# Designing a minibinder against the phosphohistidine phosphatase SixA

The chemical problem at this site on Thermithiobacillus SixA is to cover a greasy surface while accommodating the charges around it. A strand bearing aromatic side chains runs between a hydrophobic loop and a short helix, with lysine, arginine and aspartate close by. The structures and binding effects described here all come from computation, not from experiment.

Target sequence: MELIFMRHGKAEDHALRPSDFERELTEEGRSRTLTVAAGLQQCLGEQKPRIWCSPLVRTRQTAEIVAGVLGGLEIELNEDIPDGHLHRLARGWSALNEDESLLIVGHEPHLSRWIAHLSGVVLPMKPACVAGLIVHPDKPTQGKLRWFAHPDVLGRVGTSTQMA

Starting binder: SDEVLSDKQKQLVREVFREFLKEHKDFMFNKNNRMSEQIQLAIFWPLGFKEKAIRNLFASLADEDGKIPLEVFEAWAKQ

This is the structural model for those sequences.
Amino acid sequence: MELIFMRHGKAEDHALRPSDFERELTEEGRSRTLTVAAGLQQCLGEQKPRIWCSPLVRTRQTAEIVAGVLGGLEIELNEDIPDGHLHRLARGWSALNEDESLLIVGHEPHLSRWIAHLSGVVLPMKPACVAGLIVHPDKPTQGKLRWFAHPDVLGRVGTSTQMA
Amino acid sequence: SDEVLSDKQKQLVREVFREFLKEHKDFMFNKNNRMSEQIQLAIFWPLGFKEKAIRNLFASLADEDGKIPLEVFEAWAKQ
């Protein structure tokens, strides 16, 4: 099955909100996330992933933009994402069909650590970066990085009419 | 054919990655300034090109180990 990791868009400085949980995307972060989502839609074509999202405000805002662009997909909140519990996440996605895809919207340093654990690739995830892996639920450390997109690349894909 | 990029498609790839190289070399290249085949395929897949077309594009840039040196990629991207 395809497992897609996305880091939330650029968020406010820590000092702007009462807690880290409540930090929101910046205006730049929202704008970049929108263009990234358009690029992601072109990469996925007709595929409609399940969406699991960290409950923090900035990850929810990111997932809402992506879900909206992809056709109004449902979002499931999952505490194992911010808590870093990859084993629990993997148990959850092992129940999905092999032809299904899953988008997880989360945070560093967890995402890069998870990608390295699943695929052996060290891949730092900047805000709004997206990575797609092929994983097997029974052999999670034998996953393969299929694709990786920086927001600048996805933004160009999302605005281009000449890619066909 | 779908297995070989056109000149227009190659130019688009160069333009996209010329801008990407300015700010993001550390994602693309290891500590020895070489890009693995896995990263080559992963970075270009979102452009909608078939895997074989990507492999054919970079076959002439790769060294003996199938990796692309930073200087070779930069020179290619500037064309």

The 79-residue binder lays its first helix across the target's Phe148, His150 and Val153, and its second against the strand around Trp147. Mutations are always in the binder; residues numbered above 100 belong to the target, as does Cys43. Each candidate is made from, and compared with, the best design so far, called the template.

1. Phe20Gln and Phe27Arg replace two rings in the first helix. Phe20 rests against His150 and Val153, and Phe27 against Leu123, Pro124 and Phe148. Predicted binding is far weaker, and the binder can no longer be placed reliably. Polar side chains probably suit these greasy patches poorly, though the two effects cannot be separated.

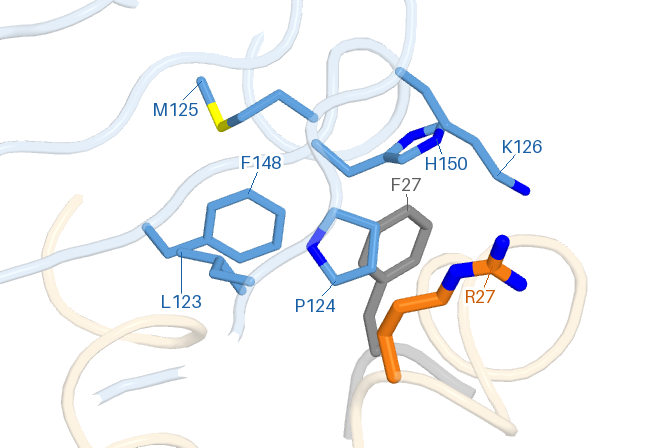
Phe27Arg near Leu123, Pro124 and Phe148, with the old side chain gray, the new one orange and target residues blue. Only one of the repeated predictions is pictured each time, with dashes for its possible hydrogen bonds; the text follows the consensus of the predictions, so the two can differ.

2. This candidate combines Lys8Arg, Leu41Phe and Ala42Gly. Lys8 has no lasting target contact and Leu41 grazes Arg146, while Ala42 sits against Leu145 and Trp147 and shares a backbone hydrogen bond with Phe148. Predicted affinity decreases, and the binding geometry becomes uncertain. Glycine is a plausible cause, since it removes the methyl group and tends to loosen helices.

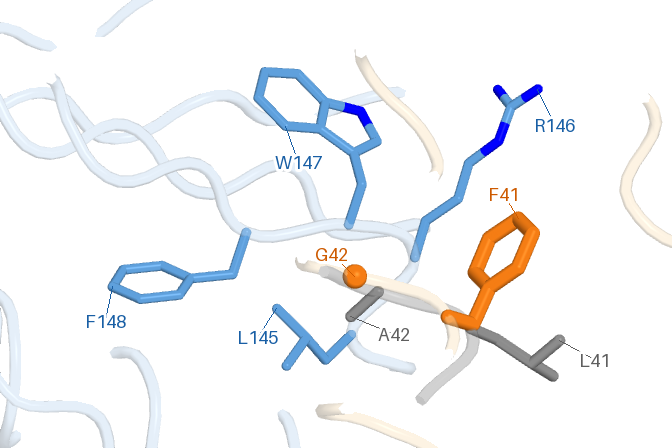
Ala42Gly and Leu41Phe beside the target strand from Leu145 to Phe148.

3. His24Tyr changes a first-helix residue that touches and hydrogen-bonds to His150, and Arg34Lys changes a loop residue without steady target contact. Predicted binding is greatly improved, and both mutations enter the template. Tyr24 contacts Leu123, Pro124, Phe148 and His150, and hydrogen-bonds to the Pro124 backbone. Phe27 also gains Val121 and Leu145, and Glu23 no longer lies near the like charge of Asp152. With Lys34 still unengaged, the likely cause is tyrosine, whose ring covers nonpolar surface while its hydroxyl finds a partner.

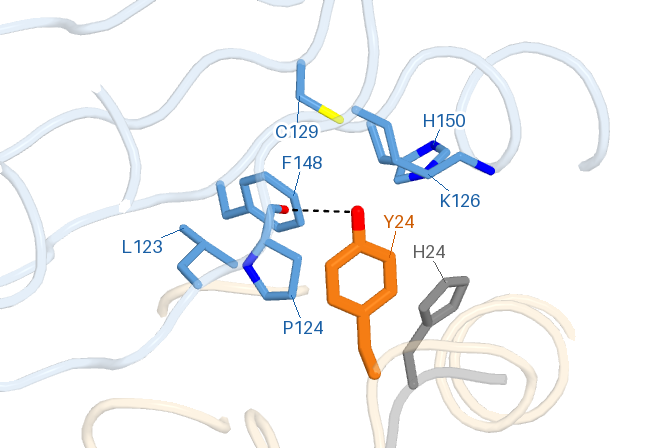
His24Tyr among Leu123, Pro124, Phe148 and His150.

4. Glu19Asp, Phe20Leu and Ala42Glu come together. Glu19 forms a salt bridge with Arg156, Phe20 touches Phe148, His150 and Val153, and Ala42 lies against the strand. Predicted affinity decreases sharply. Asp19 keeps the salt bridge but approaches the negative Asp152, Leu20 retains only His150, and Glu42 loses Trp147. The binder's Gln38 also gives up a hydrogen bond to the Leu145 backbone. Repulsion and poorer packing could both contribute.

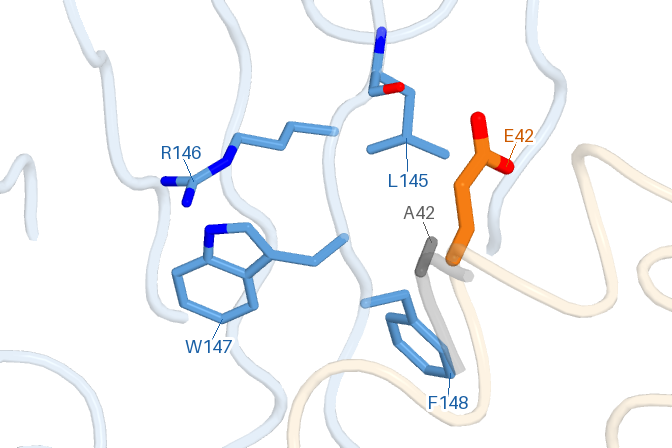
Ala42Glu next to Leu145, Arg146, Trp147 and Phe148.

5. Ala42Glu, at the strand contact, is now paired with Lys50Met, in a loop with no regular target contact. The pair is expected to reduce affinity greatly. Glu42 only brushes Arg146 and Trp147, and both its backbone bond to Phe148 and the Gln38 bond to Leu145 disappear. Met50 makes no contact, which suggests that a long, charged side chain at 42 keeps the helix from seating.

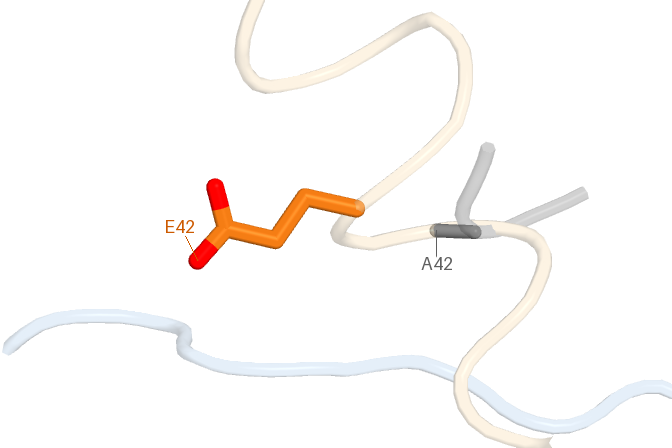
Ala42Glu, with no target residue near enough to be drawn.

6. Glu15Arg reverses a first-helix charge that has no steady partner, and Ala42Val enlarges the methyl group facing Leu145 and Trp147. Predicted binding is reduced. Val42 keeps the backbone bond and touches every residue from Leu145 to Phe148, so lost packing is not the explanation. Valine's branching may strain the helix, or Arg15, which just reaches Arg156, may be repelled by it.

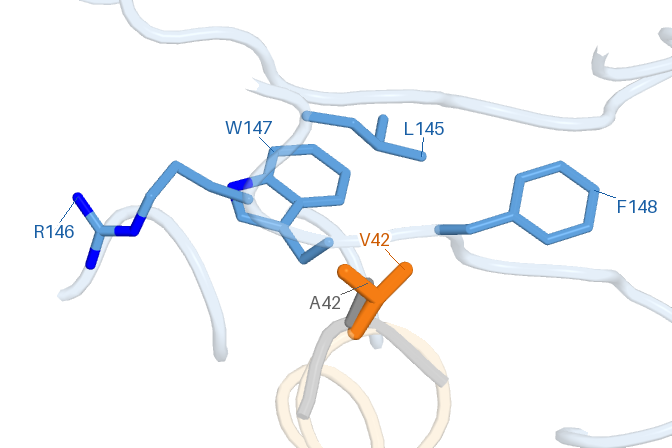
Ala42Val against the strand from Leu145 to Phe148.

7. Tyr24Trp and Leu41Tyr enlarge two side chains. Tyr24 bridges the Pro124 loop and Phe148, whereas Leu41 only skims Arg146. Here predicted binding is weaker. Trp24 keeps Phe148 and His150 and reaches Lys126 and Cys129, but loses Leu123, Pro124 and the hydrogen bond; Tyr41 remains marginal. The indole seems unable to reproduce tyrosine's fit against the loop.

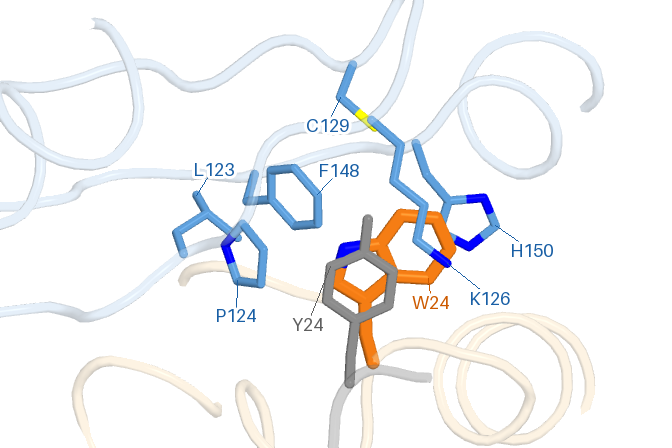
Tyr24Trp with Leu123, Pro124, Lys126, Cys129, Phe148 and His150.

8. Glu19Leu removes the carboxylate paired with Arg156, and Ile43Leu alters a second-helix residue in light contact with Phe148. Predicted affinity increases, and this candidate becomes the template. Leu19 still lies against Arg156, now joined by the binder's Leu12, while Leu43 touches Phe148 only lightly. An exposed salt bridge may be worth less than nonpolar contact with arginine's aliphatic stem. Leucine also favors helices, which could help at either position.

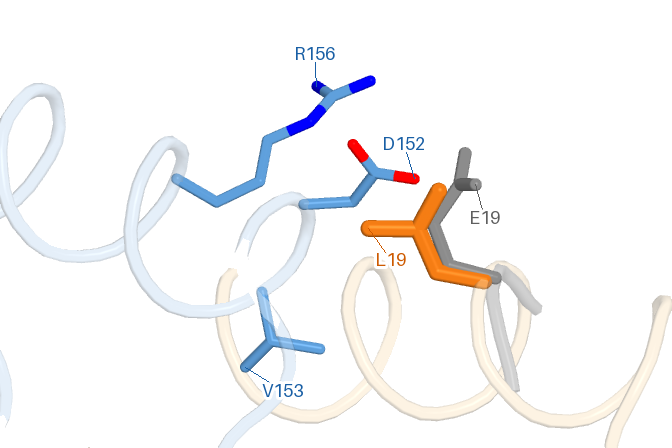
Glu19Leu near Asp152, Val153 and Arg156.

9. Glu23Asp shortens a first-helix residue that now forms a salt bridge with Lys126, and Leu41Trp puts a large ring where leucine grazes Arg146. Together they are expected to reduce affinity. The salt bridge survives and Trp41 stays at the fringe, so the contacts offer no explanation. Aspartate's low helix propensity is one possibility.

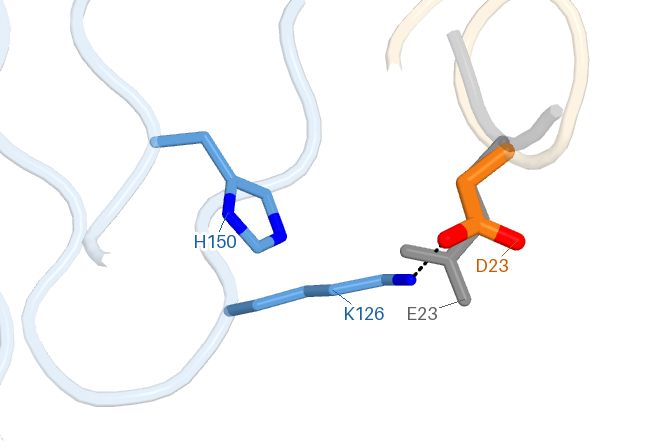
Glu23Asp beside Lys126 and His150.

10. The mutations here are Leu12Arg, Leu19Arg and Gln38Ile. Both leucines lie against Arg156, with Leu12 also reaching Val157, while Gln38 lightly touches Val121, Lys144 and Leu145. Predicted binding is much weaker, and no dependable arrangement of the complex emerges. Two new positive charges facing Arg156 are the obvious suspects, although Ile38 may contribute.

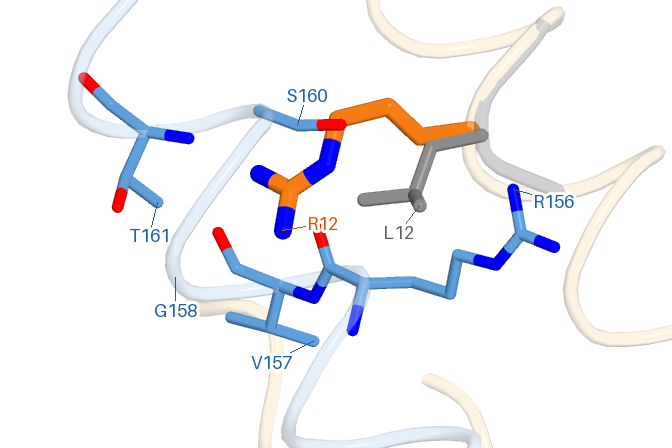
Leu12Arg near Arg156 and Val157.

11. Asn30Asp, in a loop, and Arg55Lys, in the third helix, change residues with no persistent target contact. Predicted binding is essentially unchanged, and the template is kept. Neither new side chain engages the target, as fits conservative changes outside the interface, though Tyr24 loses a contact with Lys126.

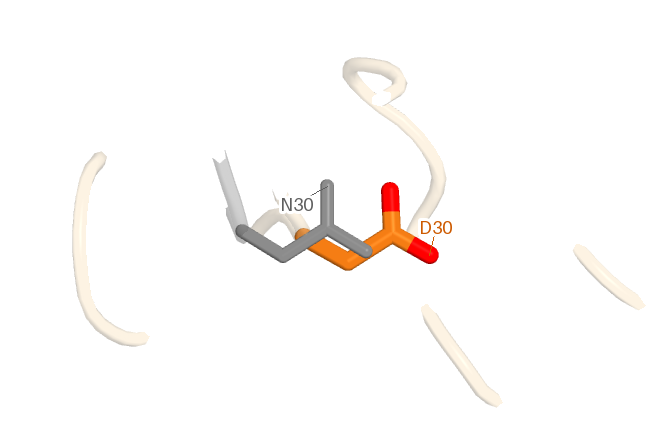
Asn30Asp, with no target residue within drawing distance.

12. Tyr24Leu removes the ring spanning the Pro124 loop, Phe148 and His150, and Pro46Val replaces a second-helix proline resting on Trp147 and Ala149. There is a large decrease in predicted affinity. Leu24 holds only Phe148, and the binder's Leu12 and Leu47 both lose Val157. Val46 keeps proline's partners and adds the target's Cys43, so the lost ring and hydroxyl at 24 look the likelier cause, although valine could alter the local backbone.

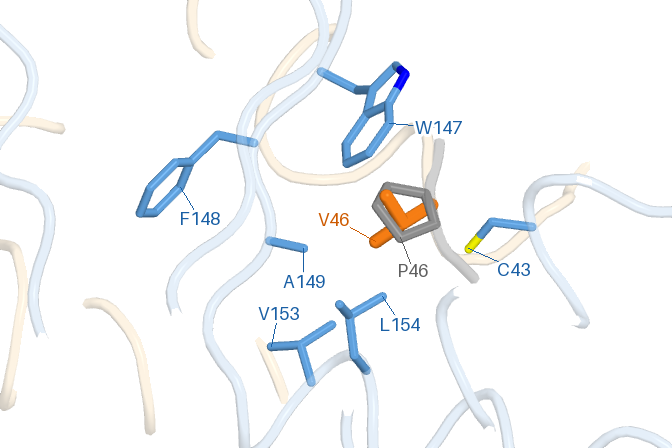
Pro46Val among the target's Cys43, Trp147 and Ala149.

13. Leu12Val and Tyr24Val shorten two first-helix side chains, one touching Arg156 and Val157, the other anchored to the Pro124 loop. Predicted binding is strongly reduced. Val12 keeps only Arg156, and Val24 only Pro124, without the hydrogen bond. Phe20 also loses His150, and Phe27 loses Leu145. Valine appears too short to span the site at 24, and two branched residues may also weaken the helix.

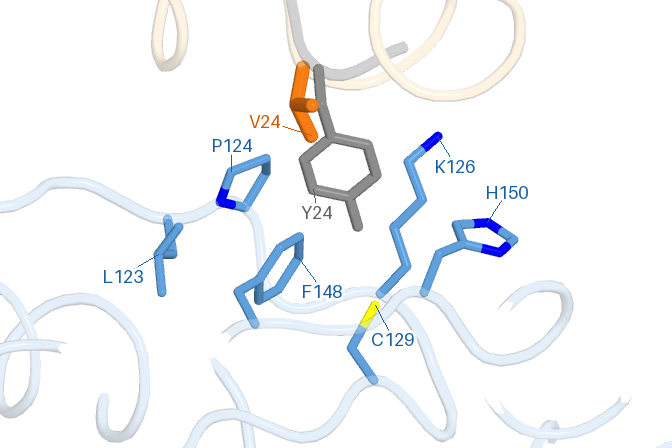
Tyr24Val with Leu123, Pro124, Phe148 and His150 around it.

14. Ala42Lys and Leu47Glu put charges in the second helix, where Ala42 meets Leu145 and Trp147, and Leu47 meets Val157. Predicted affinity decreases markedly. The binder shifts on the target: Lys42 keeps the backbone bond but lies against Arg146, Glu47 forms a salt bridge with that same arginine, and Phe20 loses Val153. The new ion pair apparently cannot repay the disturbed nonpolar packing.

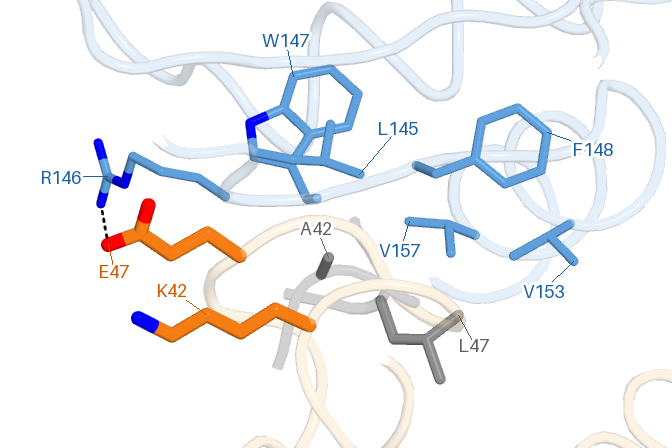
Ala42Lys and Leu47Glu with Leu145, Arg146, Trp147 and Val157.

15. Asp7Glu, Phe27Tyr and Phe44Ala are combined. Only Phe27 has steady target contacts, with Val121, Leu123 and Leu145. Predicted binding is stronger, and all three are carried forward. Tyr27 lies against Val122 and Pro124 instead, while Glu7 and Ala44 remain unengaged. Leu19 gains His150 and Glu23 hydrogen-bonds to it, although Tyr24 loses His150 and both Leu12 and Leu47 lose Val157. The first helix may settle more favorably, but no single mutation can be credited.

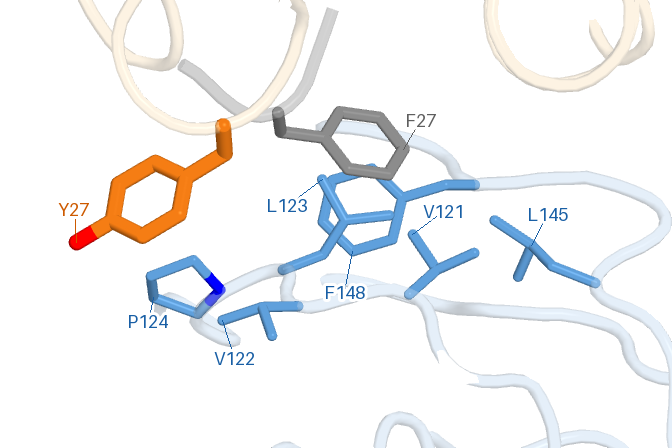
Phe27Tyr beside the target loop from Val121 to Pro124.

Candidate 15 is the best design of the run, with a confidently modelled interface and far stronger predicted binding than the start. It carries Asp7Glu, Glu19Leu, His24Tyr, Phe27Tyr, Arg34Lys, Ile43Leu and Phe44Ala.

Final binder: SDEVLSEKQKQLVREVFRLFLKEYKDYMFNKNNKMSEQIQLALAWPLGFKEKAIRNLFASLADEDGKIPLEVFEAWAKQ

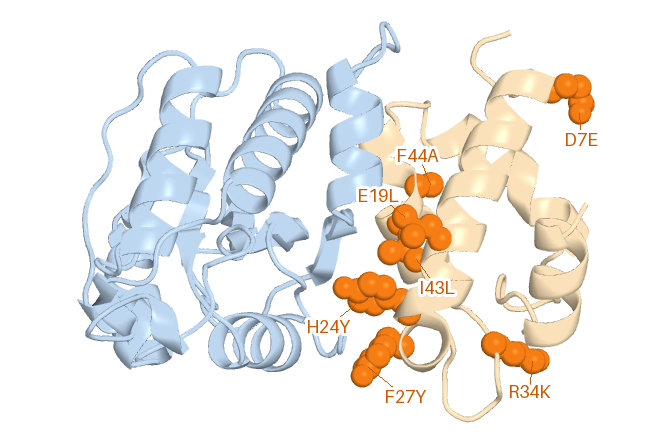
The final complex, with the target pale blue, the binder pale orange and side chains that differ from the start as orange spheres.

For this target, the predictions favor an aromatic face on the binder's first helix. Tyrosine at 24 has the best support, covering Leu123, Pro124 and Phe148 while hydrogen-bonding to the loop backbone; candidates with histidine, tryptophan, leucine or valine there all fare worse. Phenylalanine at 20 covers Phe148, His150 and Val153, and a ring at 27 lies along the loop. Val16 and Leu19 extend this nonpolar face. At its edges, Glu15 pairs with Arg156 and Glu23 with Lys126.

On the second helix, the predictions favor alanine at 42, small enough to allow a close approach and a backbone bond to Phe148, with Leu43, Trp45 and Pro46 covering the strand around it. They argue against charge at 42, polar replacements for the rings at 20 and 27, and positive residues facing Arg156, and show no benefit from large rings at 41. Since every candidate changes several residues, each of these preferences remains an inference.